Scientist: The target is a nonstructural protein from Microviridae sp.: MLKFMYAIYDQATQAWLEPFCQDTDAAAERQFLNVISNVELMRNAPADFDLYVIGTFSTRDGTISAKETVQKVVNGLSLVQAHNQRIAHENAQVGDVSSVQSGSESRDTTL
The starting nanobody, numbered sequentially, is: EVQLVESGGGVVQPGGSLRLSCVASRIDFNLLSMAWYRQTPGNQRDWLATILILDRKIYADSVKGRFTVSRDNAKNTVYLQMNSLRPEDTALYYCRDLDSGYWGQGTLVTVSS

Co-folded model of the target and the binder:
Amino acid sequence: MLKFMYAIYDQATQAWLEPFCQDTDAAAERQFLNVISNVELMRNAPADFDLYVIGTFSTRDGTISAKETVQKVVNGLSLVQAHNQRIAHENAQVGDVSSVQSGSESRDTTL
Amino acid sequence: EVQLVESGGGVVQPGGSLRLSCVASRIDFNLLSMAWYRQTPGNQRDWLATILILDRKIYADSVKGRFTVSRDNAKNTVYLQMNSLRPEDTALYYCRDLDSGYWGQGTLVTVSS
Repeated sequence: MLKFMYAIYDQATQAWLEPFCQDTDAAAERQFLNVISNVELMRNAPADFDLYVIGTFSTRDGTISAKETVQKVVNGLSLVQAHNQRIAHENAQVGDVSSVQSGSESRDTTL
Repeated sequence: EVQLVESGGGVVQPGGSLRLSCVASRIDFNLLSMAWYRQTPGNQRDWLATILILDRKIYADSVKGRFTVSRDNAKNTVYLQMNSLRPEDTALYYCRDLDSGYWGQGTLVTVSS
């Protein structure tokens, strides 16, 4: 089975953090959100960090195939903002009170 | 896969305080965006408070100023601090992981003289 390999790039230090494997970009994004939430440097400056897909890993034989060109998946701040906005919309749809936009508390959304 | 467990419910006098906790049963699954609800018999679940990524917090008007949601990332735990409790706060309190939609089992809070 192939897993995709991801790594977080720190724009401020121009360095890569340790890579990790996930089955999908969505799963990697959730792990990226977890790291952002728990690592103080990323909590304070999520815009400095980008998630990239960098290759594949075979769980059958342990081989790694690097991408010829690493591909940016998402910026850390953009991901947090999109996640929070999506959560607010989904909760409004099930009758939950939510009016959350990044940086906005009150609006036309029914509670 | 993810199991949420509320705790901290109990019996308290009007004007009292309680702190509820919500944890995930799996250490490898972090709580990200979480909300607290409560329910009385025969009624819908009422939303109370939400804590989002980077600790953005939103409250229902009915509890604003009395309830505070918070998080301890090191313990992977979300809290609801309930102050100035009133008899109408008596309910079964639930946490919910907003990304997955899973609910906890609930913890009972009773406010009575």

Colleague: The structures and binding changes here all come from a computational model assessing predicted interfaces, not from measurements.

Scientist: What does p.Ile53Val do in the binder's CDR2?

Colleague: The modelled interaction gets stronger, and this becomes the template. Like isoleucine, valine rests against the target's Val80 and His83, and its backbone hydrogen-bonds to Asn84. The pose shifts, and binder Asp99 loses its salt bridge to target Arg86. The contacts don't explain the gain, though the smaller side chain may fit more easily.

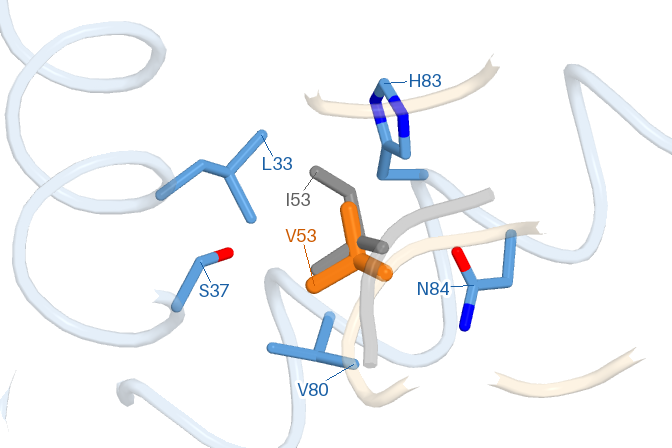
The p.Ile53Val mutation near target Val80, His83 and Asn84, with the old side chain gray, the new one orange and target residues blue. In every panel, a dashed line is a polar contact in that particular model; a bond that most other predictions lack is treated as absent in the text.

Scientist: And reversing a CDR2 charge with p.Arg56Glu?

Colleague: Predicted affinity is about the same, so the template stays. Arginine has no consistent contact with the target, and glutamate only grazes its Asn84 in a shifted pose.

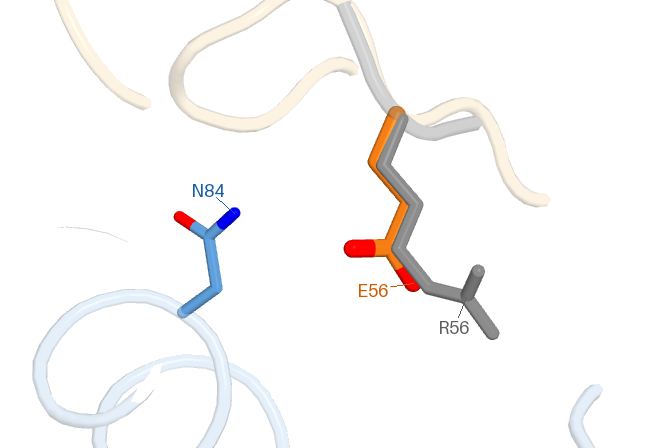
The p.Arg56Glu mutation beside target Asn84.

Scientist: How about p.Thr50Ser, in the same loop?

Colleague: It is computed to be neutral and isn't kept. Threonine makes no lasting contact, while serine, a methyl group smaller, just brushes target Asn91. Binder Tyr37 gains a hydrogen bond to that asparagine, without evident benefit.

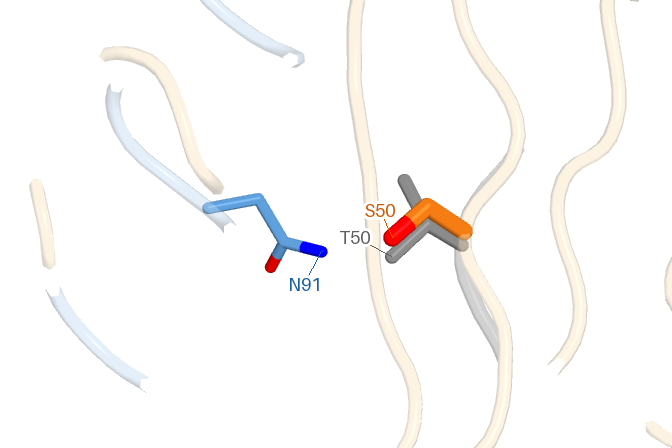
The p.Thr50Ser mutation beside target Asn91.

Scientist: What happens with p.Leu98Pro in CDR3?

Colleague: That gives a better predicted binder, which becomes the template. Both residues lie against target Ile87, but the pose moves. Binder Tyr37 now hydrogen-bonds to the target's Asn91 backbone and touches Val94, and binder Ile58 meets target Ala88. Binder Ser33 loses its hold on target His83 and Ile87. Proline's ring restricts the backbone, which may favor this arrangement.

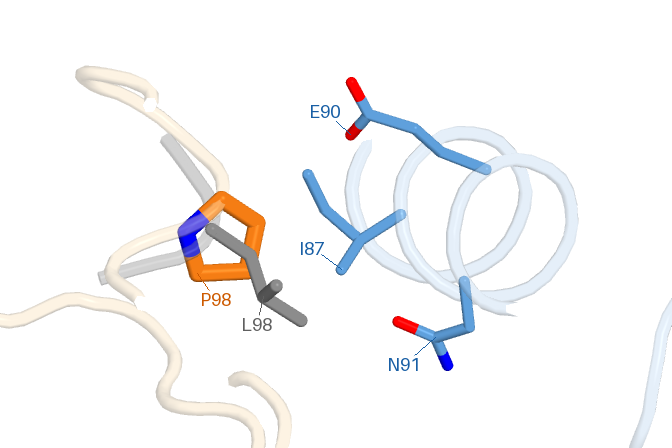
The p.Leu98Pro mutation near target Ile87, Glu90 and Asn91.

Scientist: And a proline in CDR1, p.Leu31Pro?

Colleague: The modelled interaction hardly changes, and leucine stays. Neither residue steadily engages the target, though binder Thr50 now leans on target Asn91.

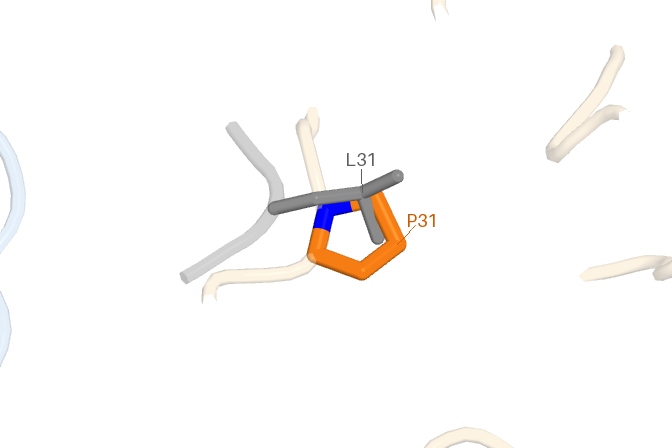
The p.Leu31Pro mutation, with no target residue close enough to draw.

Scientist: What about its neighbor, p.Asn30Ile?

Colleague: By the model, it is about as likely to bind, so the template stands. Either side chain sits against target Asn34, suggesting that this contact needn't be polar. The pose shifts, and binder Tyr37 loses its hydrogen bond to the target's Asn91 backbone at no clear cost.

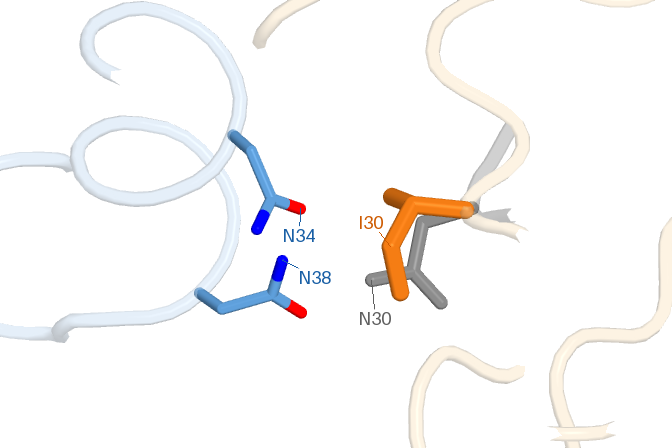
The p.Asn30Ile mutation near target Asn34 and Asn38.

Scientist: Suppose CDR1 takes an aromatic ring, with p.Leu32Tyr.

Colleague: Predicted affinity is lower, so leucine remains. It nestles against the target's Arg30, Leu33 and Asn34. Tyrosine keeps those contacts, reaches His83 and hydrogen-bonds to the Arg30 backbone. But the pose shifts, perhaps to accommodate the ring, and more contacts need not mean a better fit.

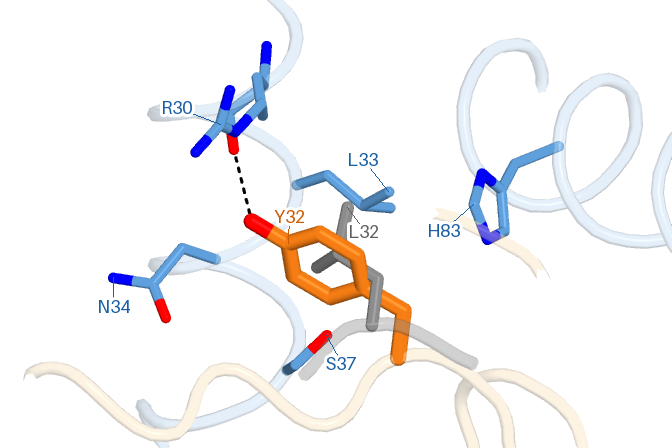
The p.Leu32Tyr mutation among target Arg30, Leu33, Asn34 and His83.

Scientist: Does removing a CDR1 charge with p.Asp28Thr matter?

Colleague: Predicted affinity stays roughly level, and the template is unchanged. Neither side chain makes steady contact with the target, which probably explains the indifference.

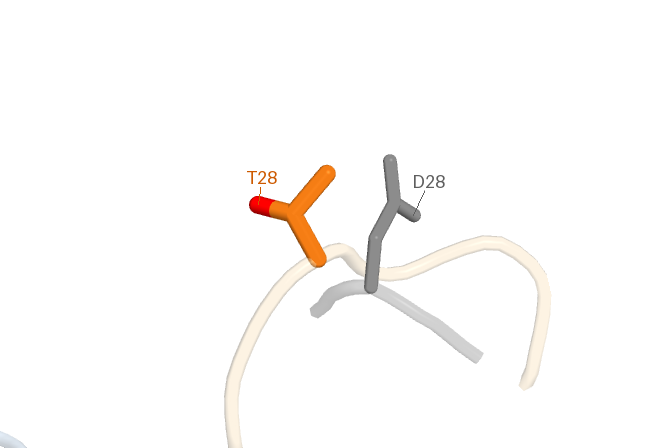
The p.Asp28Thr mutation, with no target residue within drawing range.

Scientist: What comes of p.Leu52His in CDR2?

Colleague: It is computed to be strongly unfavorable and is dropped. Leucine lies against Asn84 and Ile87 on a target helix, whereas the histidine variant cannot be placed with confidence. A rigid, polar ring may suit that spot poorly, but there are no reliable new contacts to confirm it.

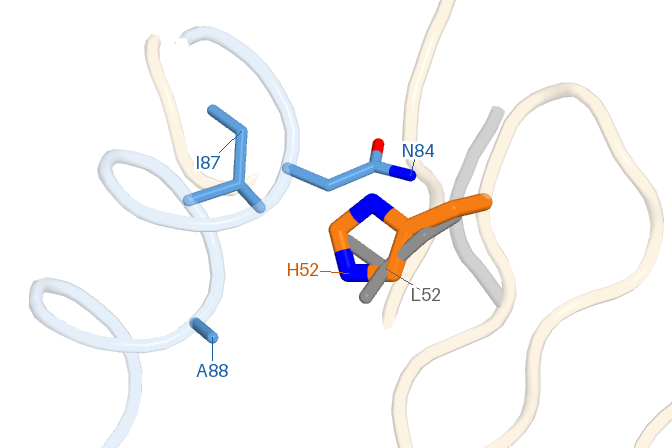
The p.Leu52His variant laid onto the earlier pose, near target Asn84, Ile87 and Ala88.

Scientist: What if p.Phe29Arg, p.Leu32Asn, p.Val53Ile and p.Ile58Thr come together?

Colleague: The modelled interaction gets much weaker, so none is kept. Binder Phe29 lies against target Arg30, but arginine there only skims Asn34. Asn32 trades leucine's packing for a hydrogen bond to target Ser37, Ile53 adds contacts with target Leu33 and His83, and Thr58 lets go of target Ala88. In the shifted pose, binder Asp99 loses salt bridges to target Arg30 and Arg86. Lost nonpolar packing and charge pairing could both contribute, but no single mutation can be blamed.

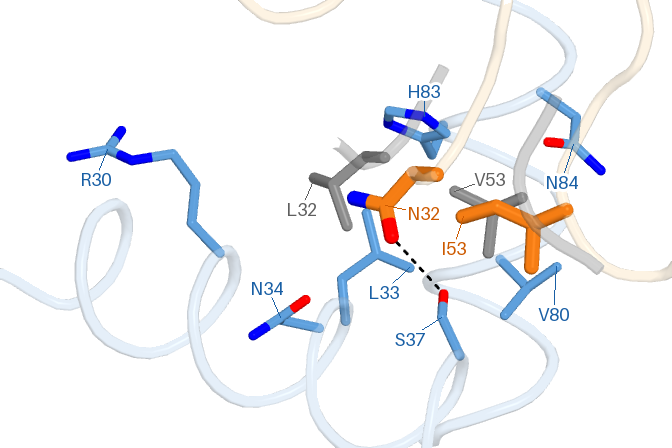
The p.Val53Ile and p.Leu32Asn mutations near target Arg30, Leu33, Ser37 and Val80.

Scientist: And p.Val53Leu, p.Leu54Arg, p.Arg56Lys and p.Tyr59Leu, all in CDR2?

Colleague: The result is a poorer predicted binder, and the template holds. Leu53 keeps valine's contacts and adds target His83. Arg54 still touches target Val80, but swaps leucine's packing against Arg43 for a hydrogen bond to its backbone and contact with Pro46. Lys56 and Leu59 scarcely reach the target, and the pose shifts. A positive charge beside target Arg43 may be unwelcome, though this trial doesn't isolate it.

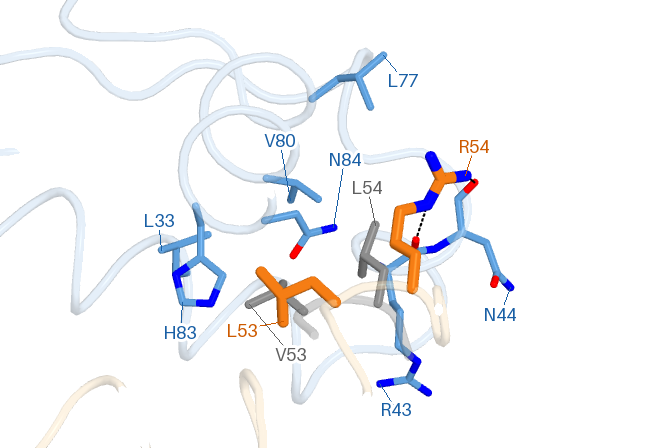
The p.Val53Leu and p.Leu54Arg mutations near target Arg43, Val80 and His83.

Scientist: How does the combination of p.Asn30Phe, p.Val53Ile, p.Arg56Glu and p.Pro98Leu fare?

Colleague: It is less likely to bind, by the model, and is set aside. Phe30 stays against target Asn34 and adds a backbone hydrogen bond to Arg30. Ile53 again reaches target Leu33 and His83, Glu56 only grazes Asn84, and Leu98 stays on Ile87. Binder Tyr37 and Trp103 lose their links to target Asn91 and Val94, respectively. Undoing both earlier gains is a plausible cause.

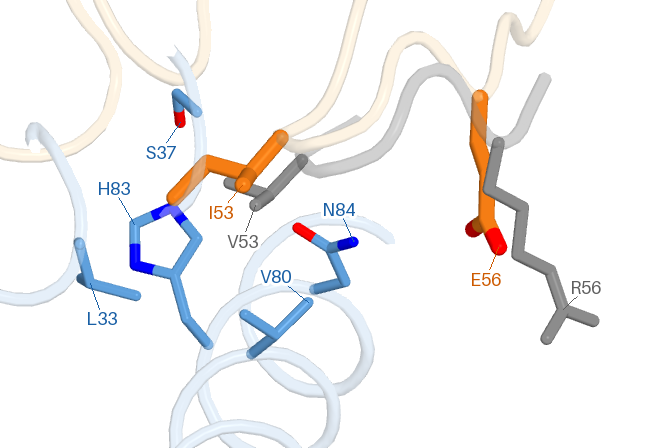
The p.Val53Ile and p.Arg56Glu mutations near target Leu33, Val80, His83 and Asn84.

Scientist: What about p.Ser33Ala, p.Leu52Met, p.Arg56Glu and p.Tyr102Leu?

Colleague: Predicted affinity is higher, and all four enter the template. Flexible, nonpolar Met52 keeps leucine's contacts with target Asn84 and Ile87. Glu56 now hydrogen-bonds to that asparagine, which arginine hardly reached. Ala33 in CDR1, like serine, only brushes the target, and position 102 in CDR3 has no steady contact either way. As the pose shifts, binder Asp99 gains a hydrogen bond and packing with target His83, while binder Tyr37 leaves target Val94. The credit belongs to the group, since p.Arg56Glu was neutral alone on an earlier template.

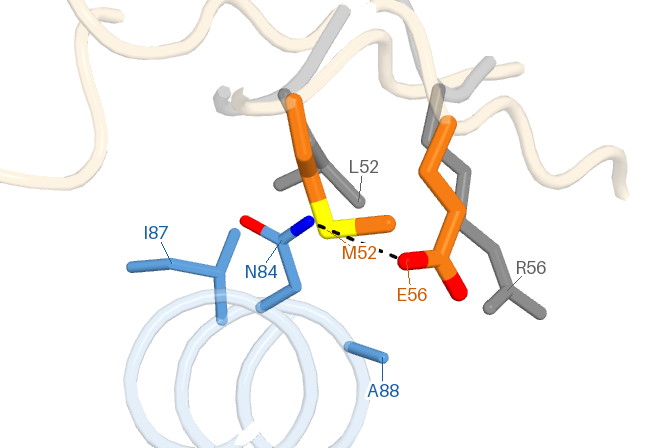
The p.Leu52Met and p.Arg56Glu mutations near target Asn84, Ile87 and Ala88.

Scientist: Now take p.Thr50Ser, p.Met52Tyr, p.Val53Phe and p.Glu56Asn.

Colleague: That is a far poorer predicted binder, and none carries forward. In the template, Thr50 hydrogen-bonds to target Asn91, Glu56 does so to Asn84, and Met52 and Val53 lie along the same helix. The variant has no trustworthy pose. Adjacent aromatic rings may crowd that helix, but their effect can't be separated from the other mutations.

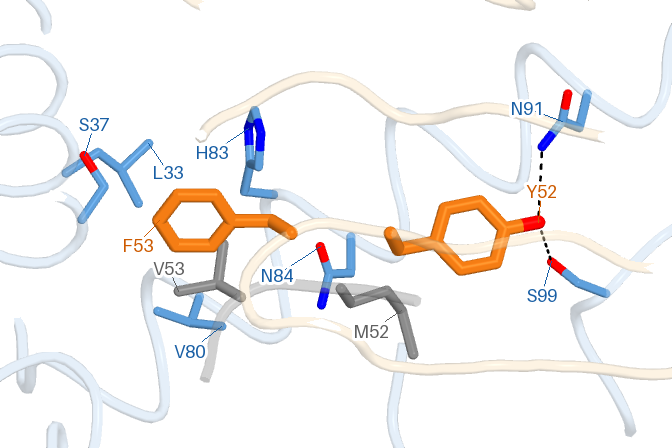
The p.Val53Phe and p.Met52Tyr mutations near target Val80, His83, Asn84 and Asn91.

Scientist: What does p.Pro98Leu do by itself?

Colleague: The modelled interaction gets weaker, so proline stays. Leucine still touches target Ile87, but the pose moves. Despite some new packing elsewhere, binder Tyr37 loses its hydrogen bond to the target's Asn91 backbone, binder Gln44 leaves target Asp96, and binder Asp55 loses its salt bridge to target Arg43. This supports the idea that proline helps position the whole binder.

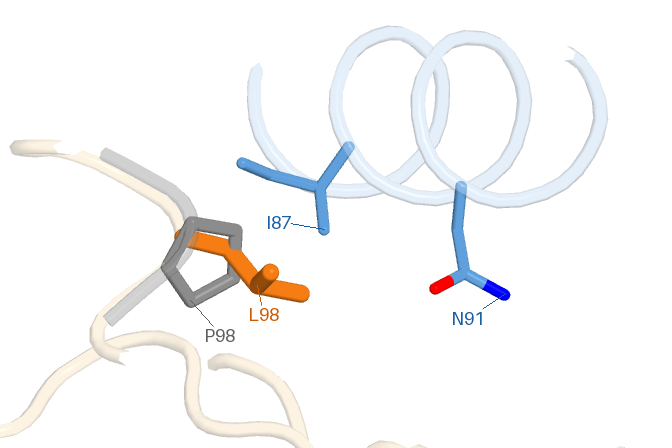
The p.Pro98Leu mutation near target Ile87 and Asn91, with the old binder laid onto the new pose.

Scientist: And p.Val53Ile alone?

Colleague: It is computed to be unfavorable, and valine remains. Isoleucine keeps the contact with target Val80 and the backbone hydrogen bond to Asn84, and adds Leu33 and His83. Those additions don't explain the loss, but valine comes out ahead in both direct comparisons, suggesting limited room.

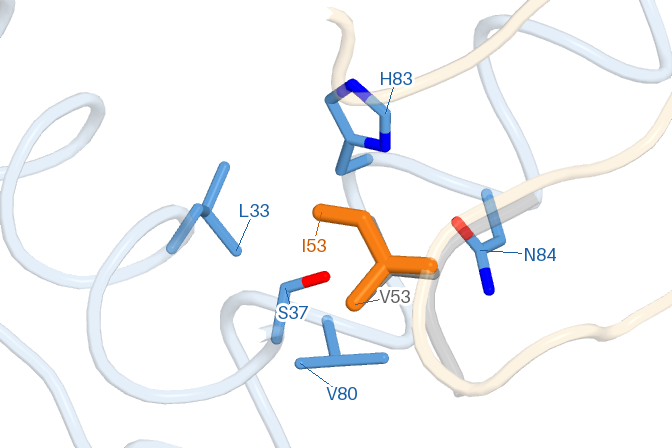
The p.Val53Ile mutation among target Leu33, Val80, His83 and Asn84.

Scientist: What follows from p.Asp99Gln in CDR3?

Colleague: Predicted affinity is lower, and aspartate is retained. It forms a salt bridge with target Arg30, and both hydrogen-bonds to and rests against His83. Longer, uncharged glutamine makes only glancing contact with either, so losing those interactions probably accounts for the decline.

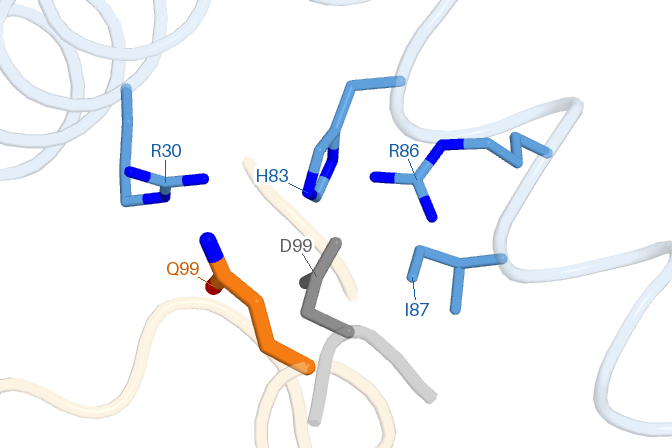
The p.Asp99Gln mutation near target Arg30, His83 and Arg86.

Scientist: Which design is best overall?

Colleague: The template carrying p.Ser33Ala, p.Leu52Met, p.Ile53Val, p.Arg56Glu, p.Leu98Pro and p.Tyr102Leu. It is a far better predicted binder than the start, with a confidently modelled interface: EVQLVESGGGVVQPGGSLRLSCVASRIDFNLLAMAWYRQTPGNQRDWLATIMVLDEKIYADSVKGRFTVSRDNAKNTVYLQMNSLRPEDTALYYCRDPDSGLWGQGTLVTVSS

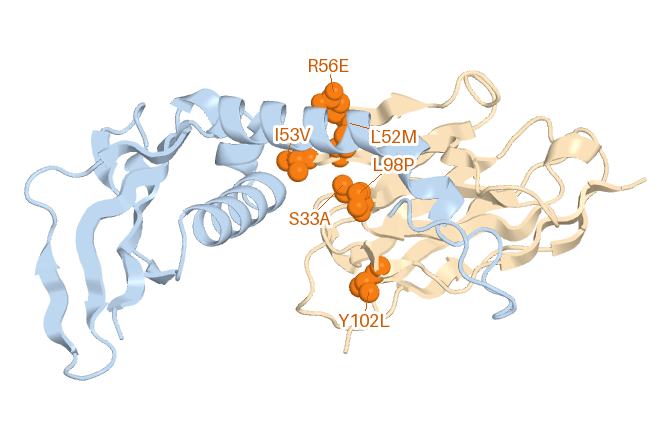
The whole final complex, with the target pale blue, the binder pale orange and side chains differing from the start as orange spheres.

Scientist: So what does this target want from a binder?

Colleague: The predictions favor compact or flexible nonpolar side chains along the target helix carrying Val80, Asn84 and Ile87: valine at binder position 53, leucine or methionine at 52, and proline at 98. Binder Leu32 suits the patch around target Leu33, while Leu54 and Ile58 cover target Val80 and Ala88.

Around that core, they favor acidic residues facing the target's arginines, with Asp99 at Arg30 and, though untested by mutation, Asp55 at Arg43. Binder Glu56, Thr50 and Tyr37 supply hydrogen bonds to target Asn84 and Asn91, although none is shown to be essential. Binder positions 28, 30 and 31 tolerate the single mutations tried.

The predictions argue against histidine at 52, tyrosine at 32, isoleucine at 53, leucine at 98 and glutamine at 99. Aromatic rings at both 52 and 53, or arginine at 54, also look risky, though that evidence comes only from combined mutations.